Tuning a nanobody against a sigma24 family protein

The surface this nanobody covers is largely helical, with hydrophobic side chains set among polar ones and exposed backbone in the adjoining loops. It belongs to a DNA-directed RNA polymerase specialized sigma24 family protein from Leucobacter aridicollis, and the sequence may be only one domain. However plausible they seem, all structures and binding effects here are computed, not measured.

Target: MVLVPRAADGDEDALRALIVQHAPTMRALARRLMATDCEVDRVVRQAFMIVLTSLDGGEDDARGLKMKLLQHTCRESLARNSYLDVLKRREDGYRYNECS

Starting nanobody: EVQLVESGGGLVQAGGSLRLSCAASGSTVSRNGVGWYRQAPGKQRVVVASIKTRGFTLYSNSVKGRFTISRDNAKNTVYLQMNSLKPEDTAVYYCWLYDKNSRSYWGQGTQVTVSS

In silico complex, binder last:
């Protein structure tokens, strides 16, 4: 059985394999949007948690899953940047430490 | 209709523990992905823990090793055990359920306040 249906059933090895398979591409996308590797790791992990928890083998195939992972990587990156901009306006973002 | 009701929040000293509960009705926690989000005042809402069918769990780096998500299928309830609490964990915690029809459901949230 291919990875996506196994992962949708909660198969741990399949879920870990999907993380390994897609992380490099998601990190590359996030690096175009985020200032630091710590912020890249943050948004990529958020995207995985959202997409893999909601994975449905009847609805998602391998191409569809890749698209969802990239869409959420972008969405989480943009949301994170908006939040960081609010912090900068409110409390001088130079004191920000959430990634330390 | 799916409904999620959180409980177990409160005020606790740093280093303390709390256990949050999320009672679900209209859907089953054992056949869906479920998780916990949190949002502190002035901060981004983020997912902190999730559990998928067959028991696979994921945690954000900020809570890994301190928080444990679990479920009780007989009670149709999801739990978040929070240990070694820090002031940074102060937030409203929301239960989240994603069903197989690609619909997300949210609770109203429960406040957790960690004082130093």
């Amino acid at each position: 059985m291919v990875l996506v249906p196994r992962a949708a059933d909660g198969d741990e090895d399949a879920l870990r394999a999907l993380i390994v398979q897609h992380a490099p591409t998601m990190r590359a996308l996030a690096r175009r949007l985020m200032a630091t590797d710590c912020e890249v790791d943050r948004v990529v992990r958020q995207a995985f948690m959202i997409v893999l928890t909601s994975l449905d083998g009847g609805e998602d195939d391998a191409r569809g899953l890749k698209m969802k992972l990239l869409q959420h990587t972008c969405r989480e990156s943009l949301a994170r940047n908006s939040y960081l901009d609010v912090l900068k306006r409110r409390e001088d973002g130079y004191r920000y430490n959430e990634c330390s | 209709e799916v409904q999620l009701v959180e409980s177990g929040g409160g005020l606790v000293q740093a280093g303390g523990s709390l256990r949050l509960s999320c009672a679900a009705s209209g859907s089953t926690v054992s056949r869906n992905g479920v998780g916990w989000y949190r949002q502190a005042p002035g901060k981004q809402r983020v997912v902190v823990a999730s559990i998928k069918t067959r028991g696979f769990t994921l945690y954000s780096n900020s809570v890994k090793g301190r928080f444990t998500i679990s479920r009780d299928n007989a009670k149709n309830t999801v739990y978040l055990q929070m240990n070694s609490l820090k002031p940074e964990d102060t937030a409203v915690y929301y239960c989240w359920l994603y069903d197989k029809n690609s619909r997300s459901y949210w609770g109203q949230g429960t406040q957790v306040t960690v004082s130093s």

Numbering runs sequentially along each chain, with no antibody scheme. At the start, the binder's CDR2 loop lies against target Ala8 to Gly10, Leu15 and Leu52 to Leu55, while its framework meets target Arg45, Gln46 and Met49. Both chains begin with a Thr53. Each round mutates the parent, the best design so far, and is judged against it.

Round 1. Is Ser50Arg + Arg54Ser something you'd regret ordering? Prediction: probably, as binding gets much worse. In the parent, binder Ser50 nestles against target Thr53 and hydrogen-bonds to it, while binder Arg54 rests on target Gly10. The variant has no reliable docked structure. Arginine may be too large for the serine's place, though either mutation could be responsible.

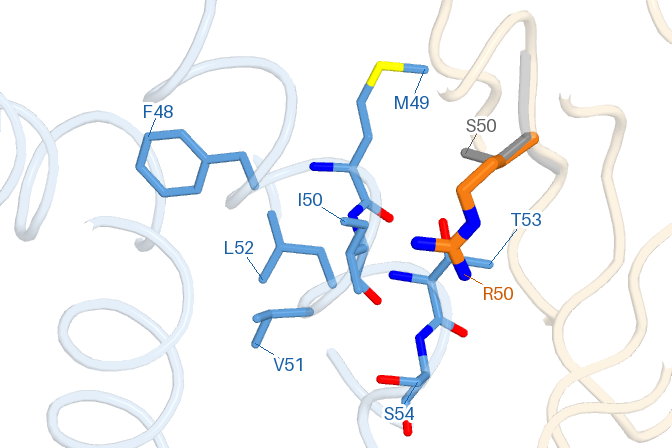
Ser50Arg, overlaid on the parent's pose near target Met49 and Thr53, with the old side chain gray, the new one orange and target residues blue. The close-ups each come from a single predicted structure, whose polar contacts are dashed; the text counts only contacts that most of the models share.

Round 2. Should Lys100His + Ser102Arg be avoided? Prediction: yes, binding drops. Binder Ser102 gives up a hydrogen bond to target Glu59, and the arginine only grazes target Lys68, a like charge. Binder His100 loses the lysine's faint contact with target Asp56. CDR2 also loosens its hold on target Gly10 and Leu15.

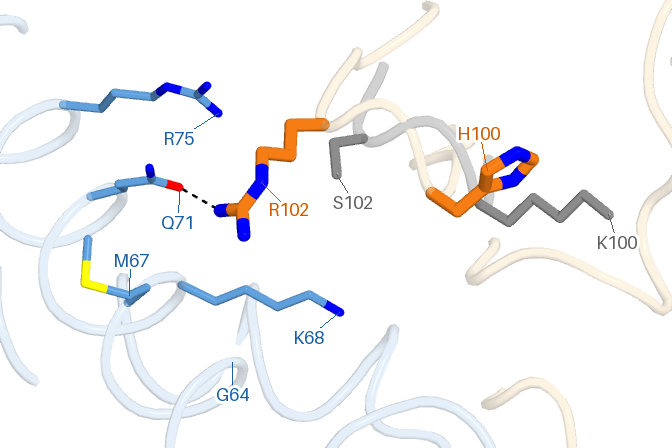
Lys100His + Ser102Arg near target Lys68 and Arg75, with the parent overlaid on the new pose.

Round 3. How does Val34Ile + Thr53Val look for binding? Prediction: poor, with a steep decline. No convincing complex emerges. Binder Val34 only brushes the target in the parent, but binder Thr53 hydrogen-bonds to the backbone of target Asp9 and Gly10. Valine has no hydroxyl to offer, which may matter in this pose.

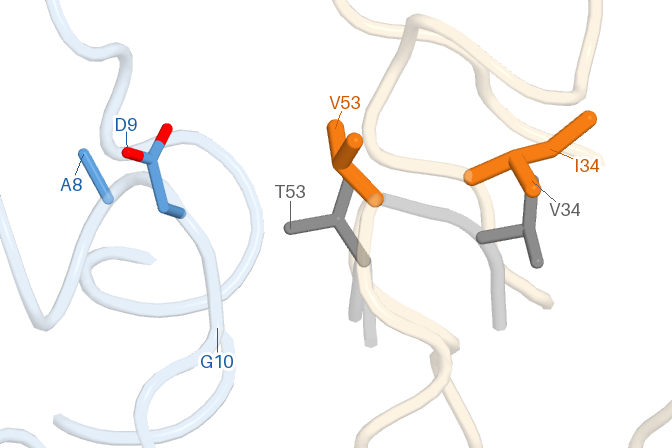
Val34Ile + Thr53Val, with target Ala8, Asp9 and Gly10.

Round 4. Does Gly33Arg + Lys52Pro improve binding? Prediction: no, it makes binding far worse. Binder Lys52 lies along target Ala8, Leu15 and Leu52 and hydrogen-bonds to the backbone of target Leu52, Thr53 and Leu55. Proline cannot donate such bonds, and arginine adds bulk where binder Gly33 skims target Thr53. Either might explain why the variant finds no dependable pose.

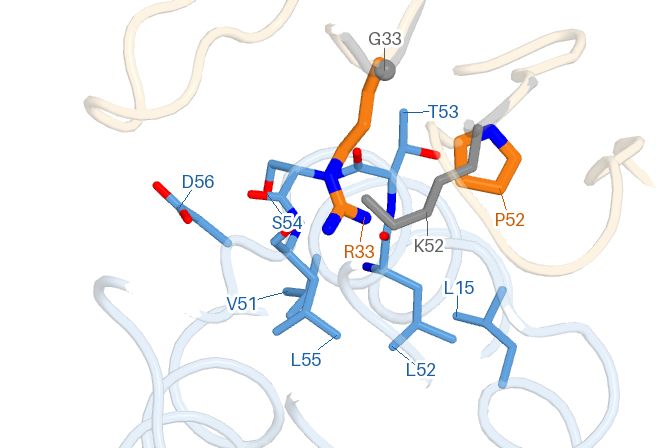
Gly33Arg + Lys52Pro, overlaid on the parent's pose near target Leu52 to Leu55.

Round 5. Would you regret ordering Gly33Asp + Tyr98Phe? Prediction: probably, since binding falls sharply. The model cannot place this variant with confidence. Binder Tyr98 leans on target Ser54, and phenylalanine keeps the ring but drops the hydroxyl. The aspartate may also be costly, putting charge close to target Thr53.

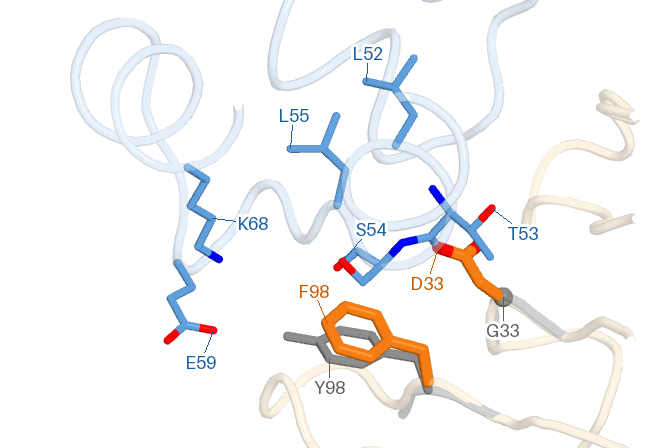
Gly33Asp + Tyr98Phe, overlaid on the parent's pose near target Thr53 and Ser54.

Round 6. Should Lys52Asn + Ser102Gly be avoided? Prediction: no, it boosts binding greatly. The pose shifts. Binder Asn52 hydrogen-bonds to the backbone of target Ala8 and Leu55 and sits against target Thr53, while binder Gly102 trades the serine's bond to target Glu59 for a light touch on target Arg75.

Binder Thr53 loses its backbone bonds, but binder Arg54 moves from target Gly10 onto Ala8 and Asp56, and binder Phe56 reaches target Asp9. A short amide may let CDR2 settle better than lysine does, although the glycine could share the credit. This variant becomes the parent.

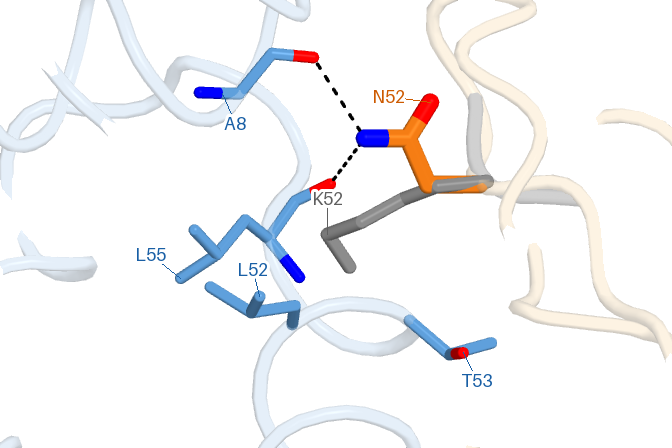
Lys52Asn with target Ala8, Thr53 and Leu55, the old binder overlaid on the new pose.

Round 7. How does Asn52Asp + Phe56Met look for binding? Prediction: poor, as binding deteriorates badly. No trustworthy pose remains. Aspartate is shaped like asparagine but cannot donate hydrogen bonds to backbone carbonyls, a plausible weakness here. Methionine also replaces the binder ring that covers target Asp9, Gly10 and Leu15.

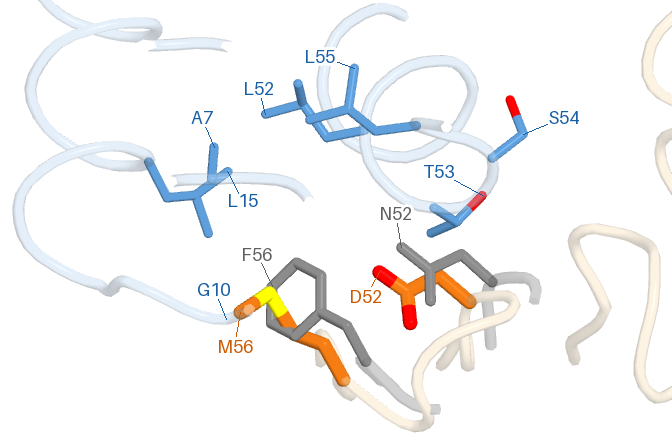
Asn52Asp + Phe56Met, with target Gly10, Leu15 and Leu55.

Round 8. Does Thr53Val + Phe56Leu improve binding? Prediction: yes. Binder Val53 packs against target Asp56, which the threonine only grazed. Binder Leu56 lets go of target Asp9 but keeps Gly10 and Leu15. Binder Asn52 gains packing with target Leu55, as does binder Lys43 with target Glu98.

Thr53Val also appeared in round 3, with a different partner. Since then the threonine has lost its hydrogen bonds, so its hydroxyl may now be dispensable. Both mutations carry forward into the new parent.

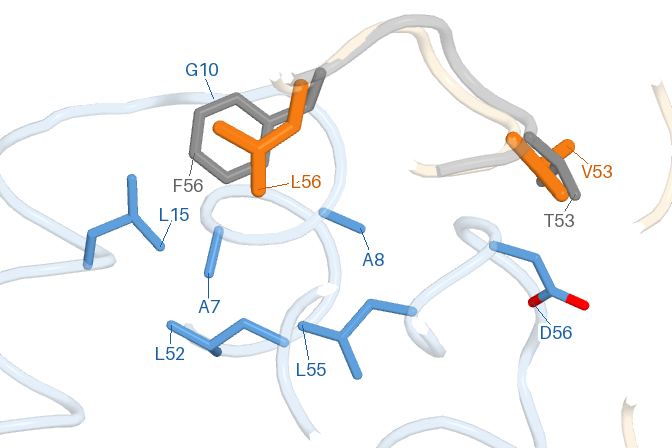
Thr53Val + Phe56Leu, with target Gly10, Leu15 and Asp56.

Round 9. Is Arg54Val + Trp96Tyr an order you'd regret? Prediction: probably, for binding gets much worse. Binder Arg54 forms a salt bridge with target Asp9 and stretches across Ala8, Asp56 and Gly57, while binder Trp96 covers target Ile50 and Thr53. Valine lacks the charge and reach, and tyrosine offers a smaller ring. Together they leave the binding mode unresolved.

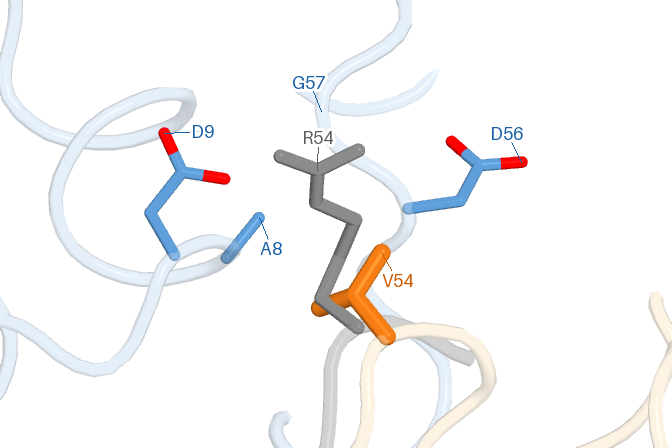
Arg54Val, with target Ala8, Asp9, Asp56 and Gly57.

Round 10. Should Asn52Pro + Val53Leu be avoided? Prediction: yes, binding drops steeply. Binder Pro52 still meets target Thr53 but loses the backbone hydrogen bonds. Binder Leu53 and Arg54 both come away from target Asp56, and binder Leu56 exchanges target Gly10 for Glu12. The loop seems to have slipped from its anchors.

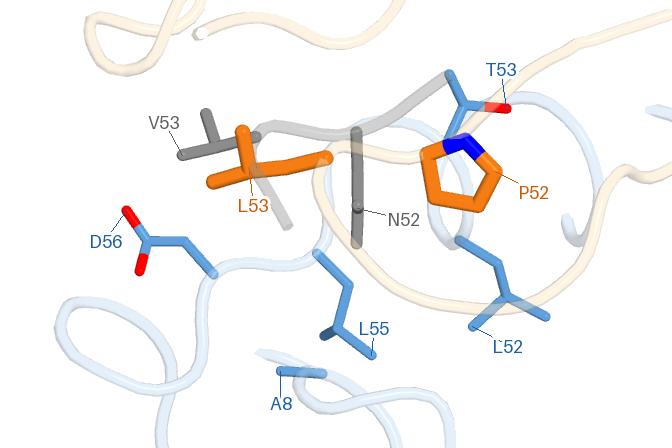
Asn52Pro + Val53Leu, with target Ala8, Thr53, Leu55 and Asp56.

Round 11. How does Ser50Ile + Val53Phe look for binding? Prediction: poor, by a wide margin. Isoleucine removes the binder's hydroxyl bond to target Thr53, and phenylalanine puts a large ring where valine fits against target Asp56. No credible complex forms, perhaps because these sites have little spare room.

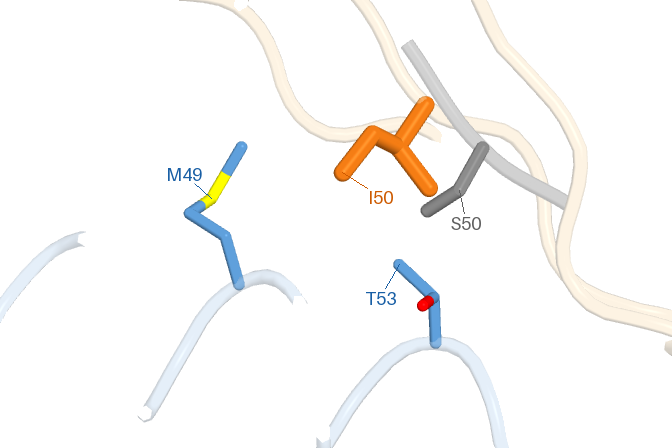
Ser50Ile, with target Met49 and Thr53.

Round 12. Does Ser50Asp + Tyr59Leu improve binding? Prediction: no, it makes binding much worse. The docking is again uncertain. Binder Tyr59 hardly reaches target Met49, so suspicion falls on the aspartate, which may bury a charge against target Thr53. Still, the tyrosine could be supporting the binder's own fold.

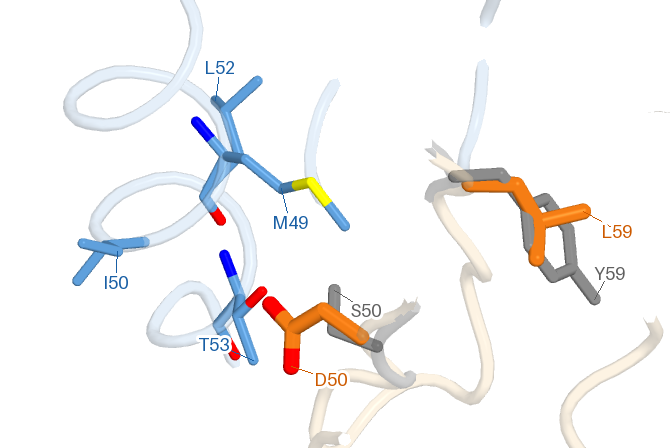
Ser50Asp + Tyr59Leu, overlaid on the parent's pose near target Met49 and Thr53.

Round 13. Would ordering Gly33Leu + Tyr59Met be cause for regret? Prediction: probably, as binding suffers heavily. The variant has no well-defined pose, yet both original residues make only glancing contacts, which explain little. Charged and hydrophobic replacements for binder Gly33 have now fared alike, hinting that any bulk crowds target Thr53.

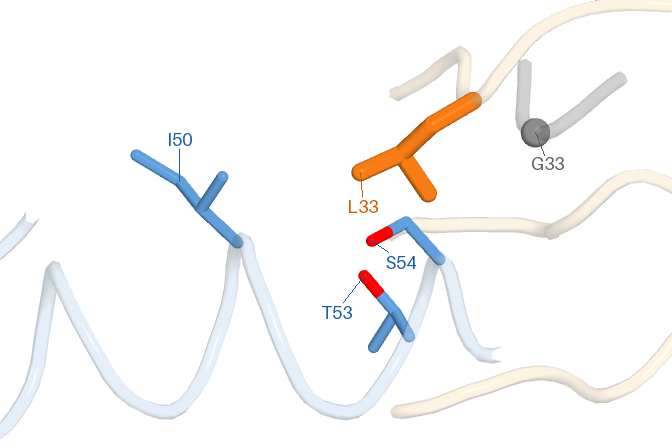
Gly33Leu, with target Ile50, Thr53 and Ser54.

Round 14. Should Val53Ser + Leu58Tyr be avoided? Prediction: yes, binding drops a long way. Binder Tyr58 keeps the leucine's contacts with target Met49 and Leu52 and adds Thr53, but binder Ser53 only skims target Asp56. Binder Asn52 and Arg54 both lose target Ala8, and binder Leu56 slides from target Leu15 toward Ala8 and Asp9. The new contacts apparently cannot repay these losses.

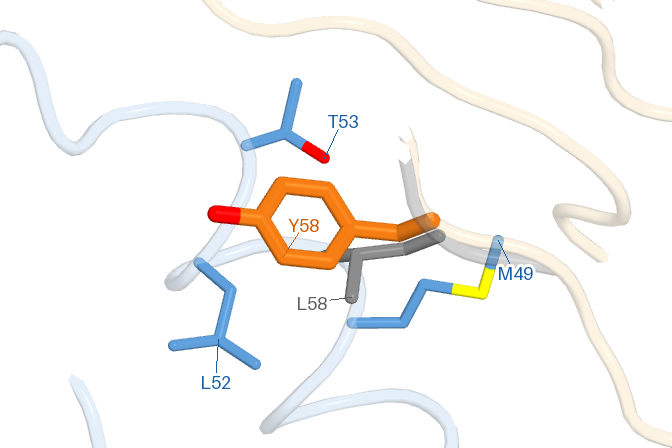
Leu58Tyr, with target Met49, Leu52 and Thr53.

Round 15. How does Val34Thr + Leu56Trp look for binding? Prediction: poor, with a large deterioration. Binder Trp56 touches target Gly10 and Leu15 as leucine did, and binder Thr34 stays marginal. Binder Asn52 loses packing with target Leu55, and binder Arg54 with target Gly57. The bulky ring may nudge the loop, but these changes hardly account for so large a drop.

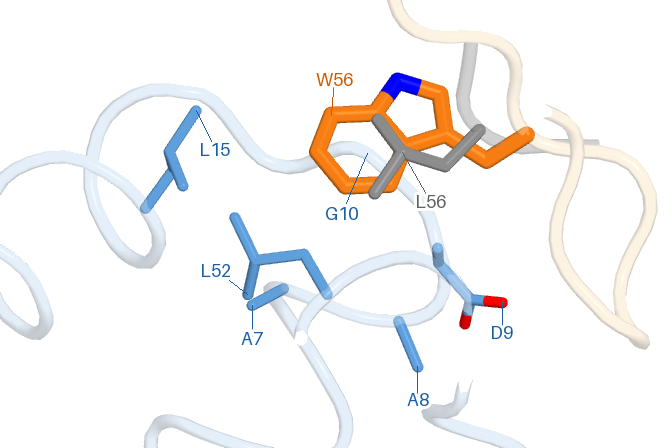
Leu56Trp, with target Gly10 and Leu15.

Round 16. Does Asn52His + Tyr98Asn improve binding? Prediction: no, it makes binding far worse. Binder His52 keeps the backbone bond to target Leu55 but loses the one to Ala8. Binder Asn98 hydrogen-bonds to target Ser54, whereas the tyrosine covered target Ile50, Ser54 and His72 and bonded to the histidine. Contacts with target Gln46, Asp56 and Glu98 also fade, suggesting a looser fit overall.

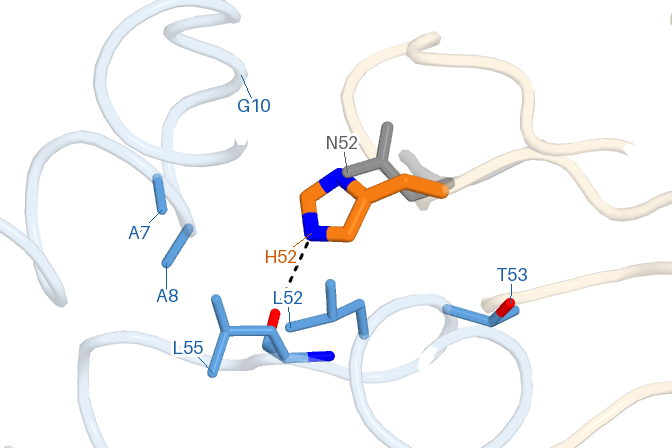
Asn52His with target Ala8, Thr53 and Leu55, the parent overlaid on the new pose.

The best design is the one from round 8, carrying Lys52Asn + Thr53Val + Phe56Leu + Ser102Gly. It has a confidently modelled interface and is predicted to bind far better than the start.

Final nanobody: EVQLVESGGGLVQAGGSLRLSCAASGSTVSRNGVGWYRQAPGKQRVVVASINVRGLTLYSNSVKGRFTISRDNAKNTVYLQMNSLKPEDTAVYYCWLYDKNGRSYWGQGTQVTVSS

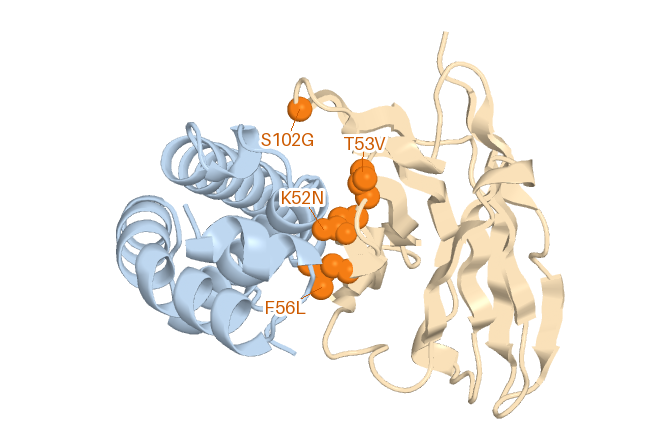
The final complex, with the target pale blue, the binder pale orange and the mutated side chains as orange spheres.

What does this target want? Mutations always came in pairs, so preferences at single positions are inferences. The predictions favor a closely fitted CDR2: small, polar Ser50 against target Thr53, neutral Asn52 bonding to the backbone of target Ala8 and Leu55, compact Val53 on target Asp56, and long, positive Arg54 paired with target Asp9. Mid-sized hydrophobes suit binder positions 56 and 58, over target Leu15, Met49 and Leu52.

In CDR3, the predictions favor aromatic Trp96 and Tyr98 over target Ile50, with the tyrosine bonding to target His72, and glycine at 102. Binder Lys100 and Lys43 form salt bridges with target Asp56 and Glu98, and further framework residues hold target Gln46, Arg80 and Tyr83. The models discourage bulk or charge at binder positions 33 and 50, proline, aspartate or histidine at 52, enlarging Val53 or making it polar, and shortening Arg54.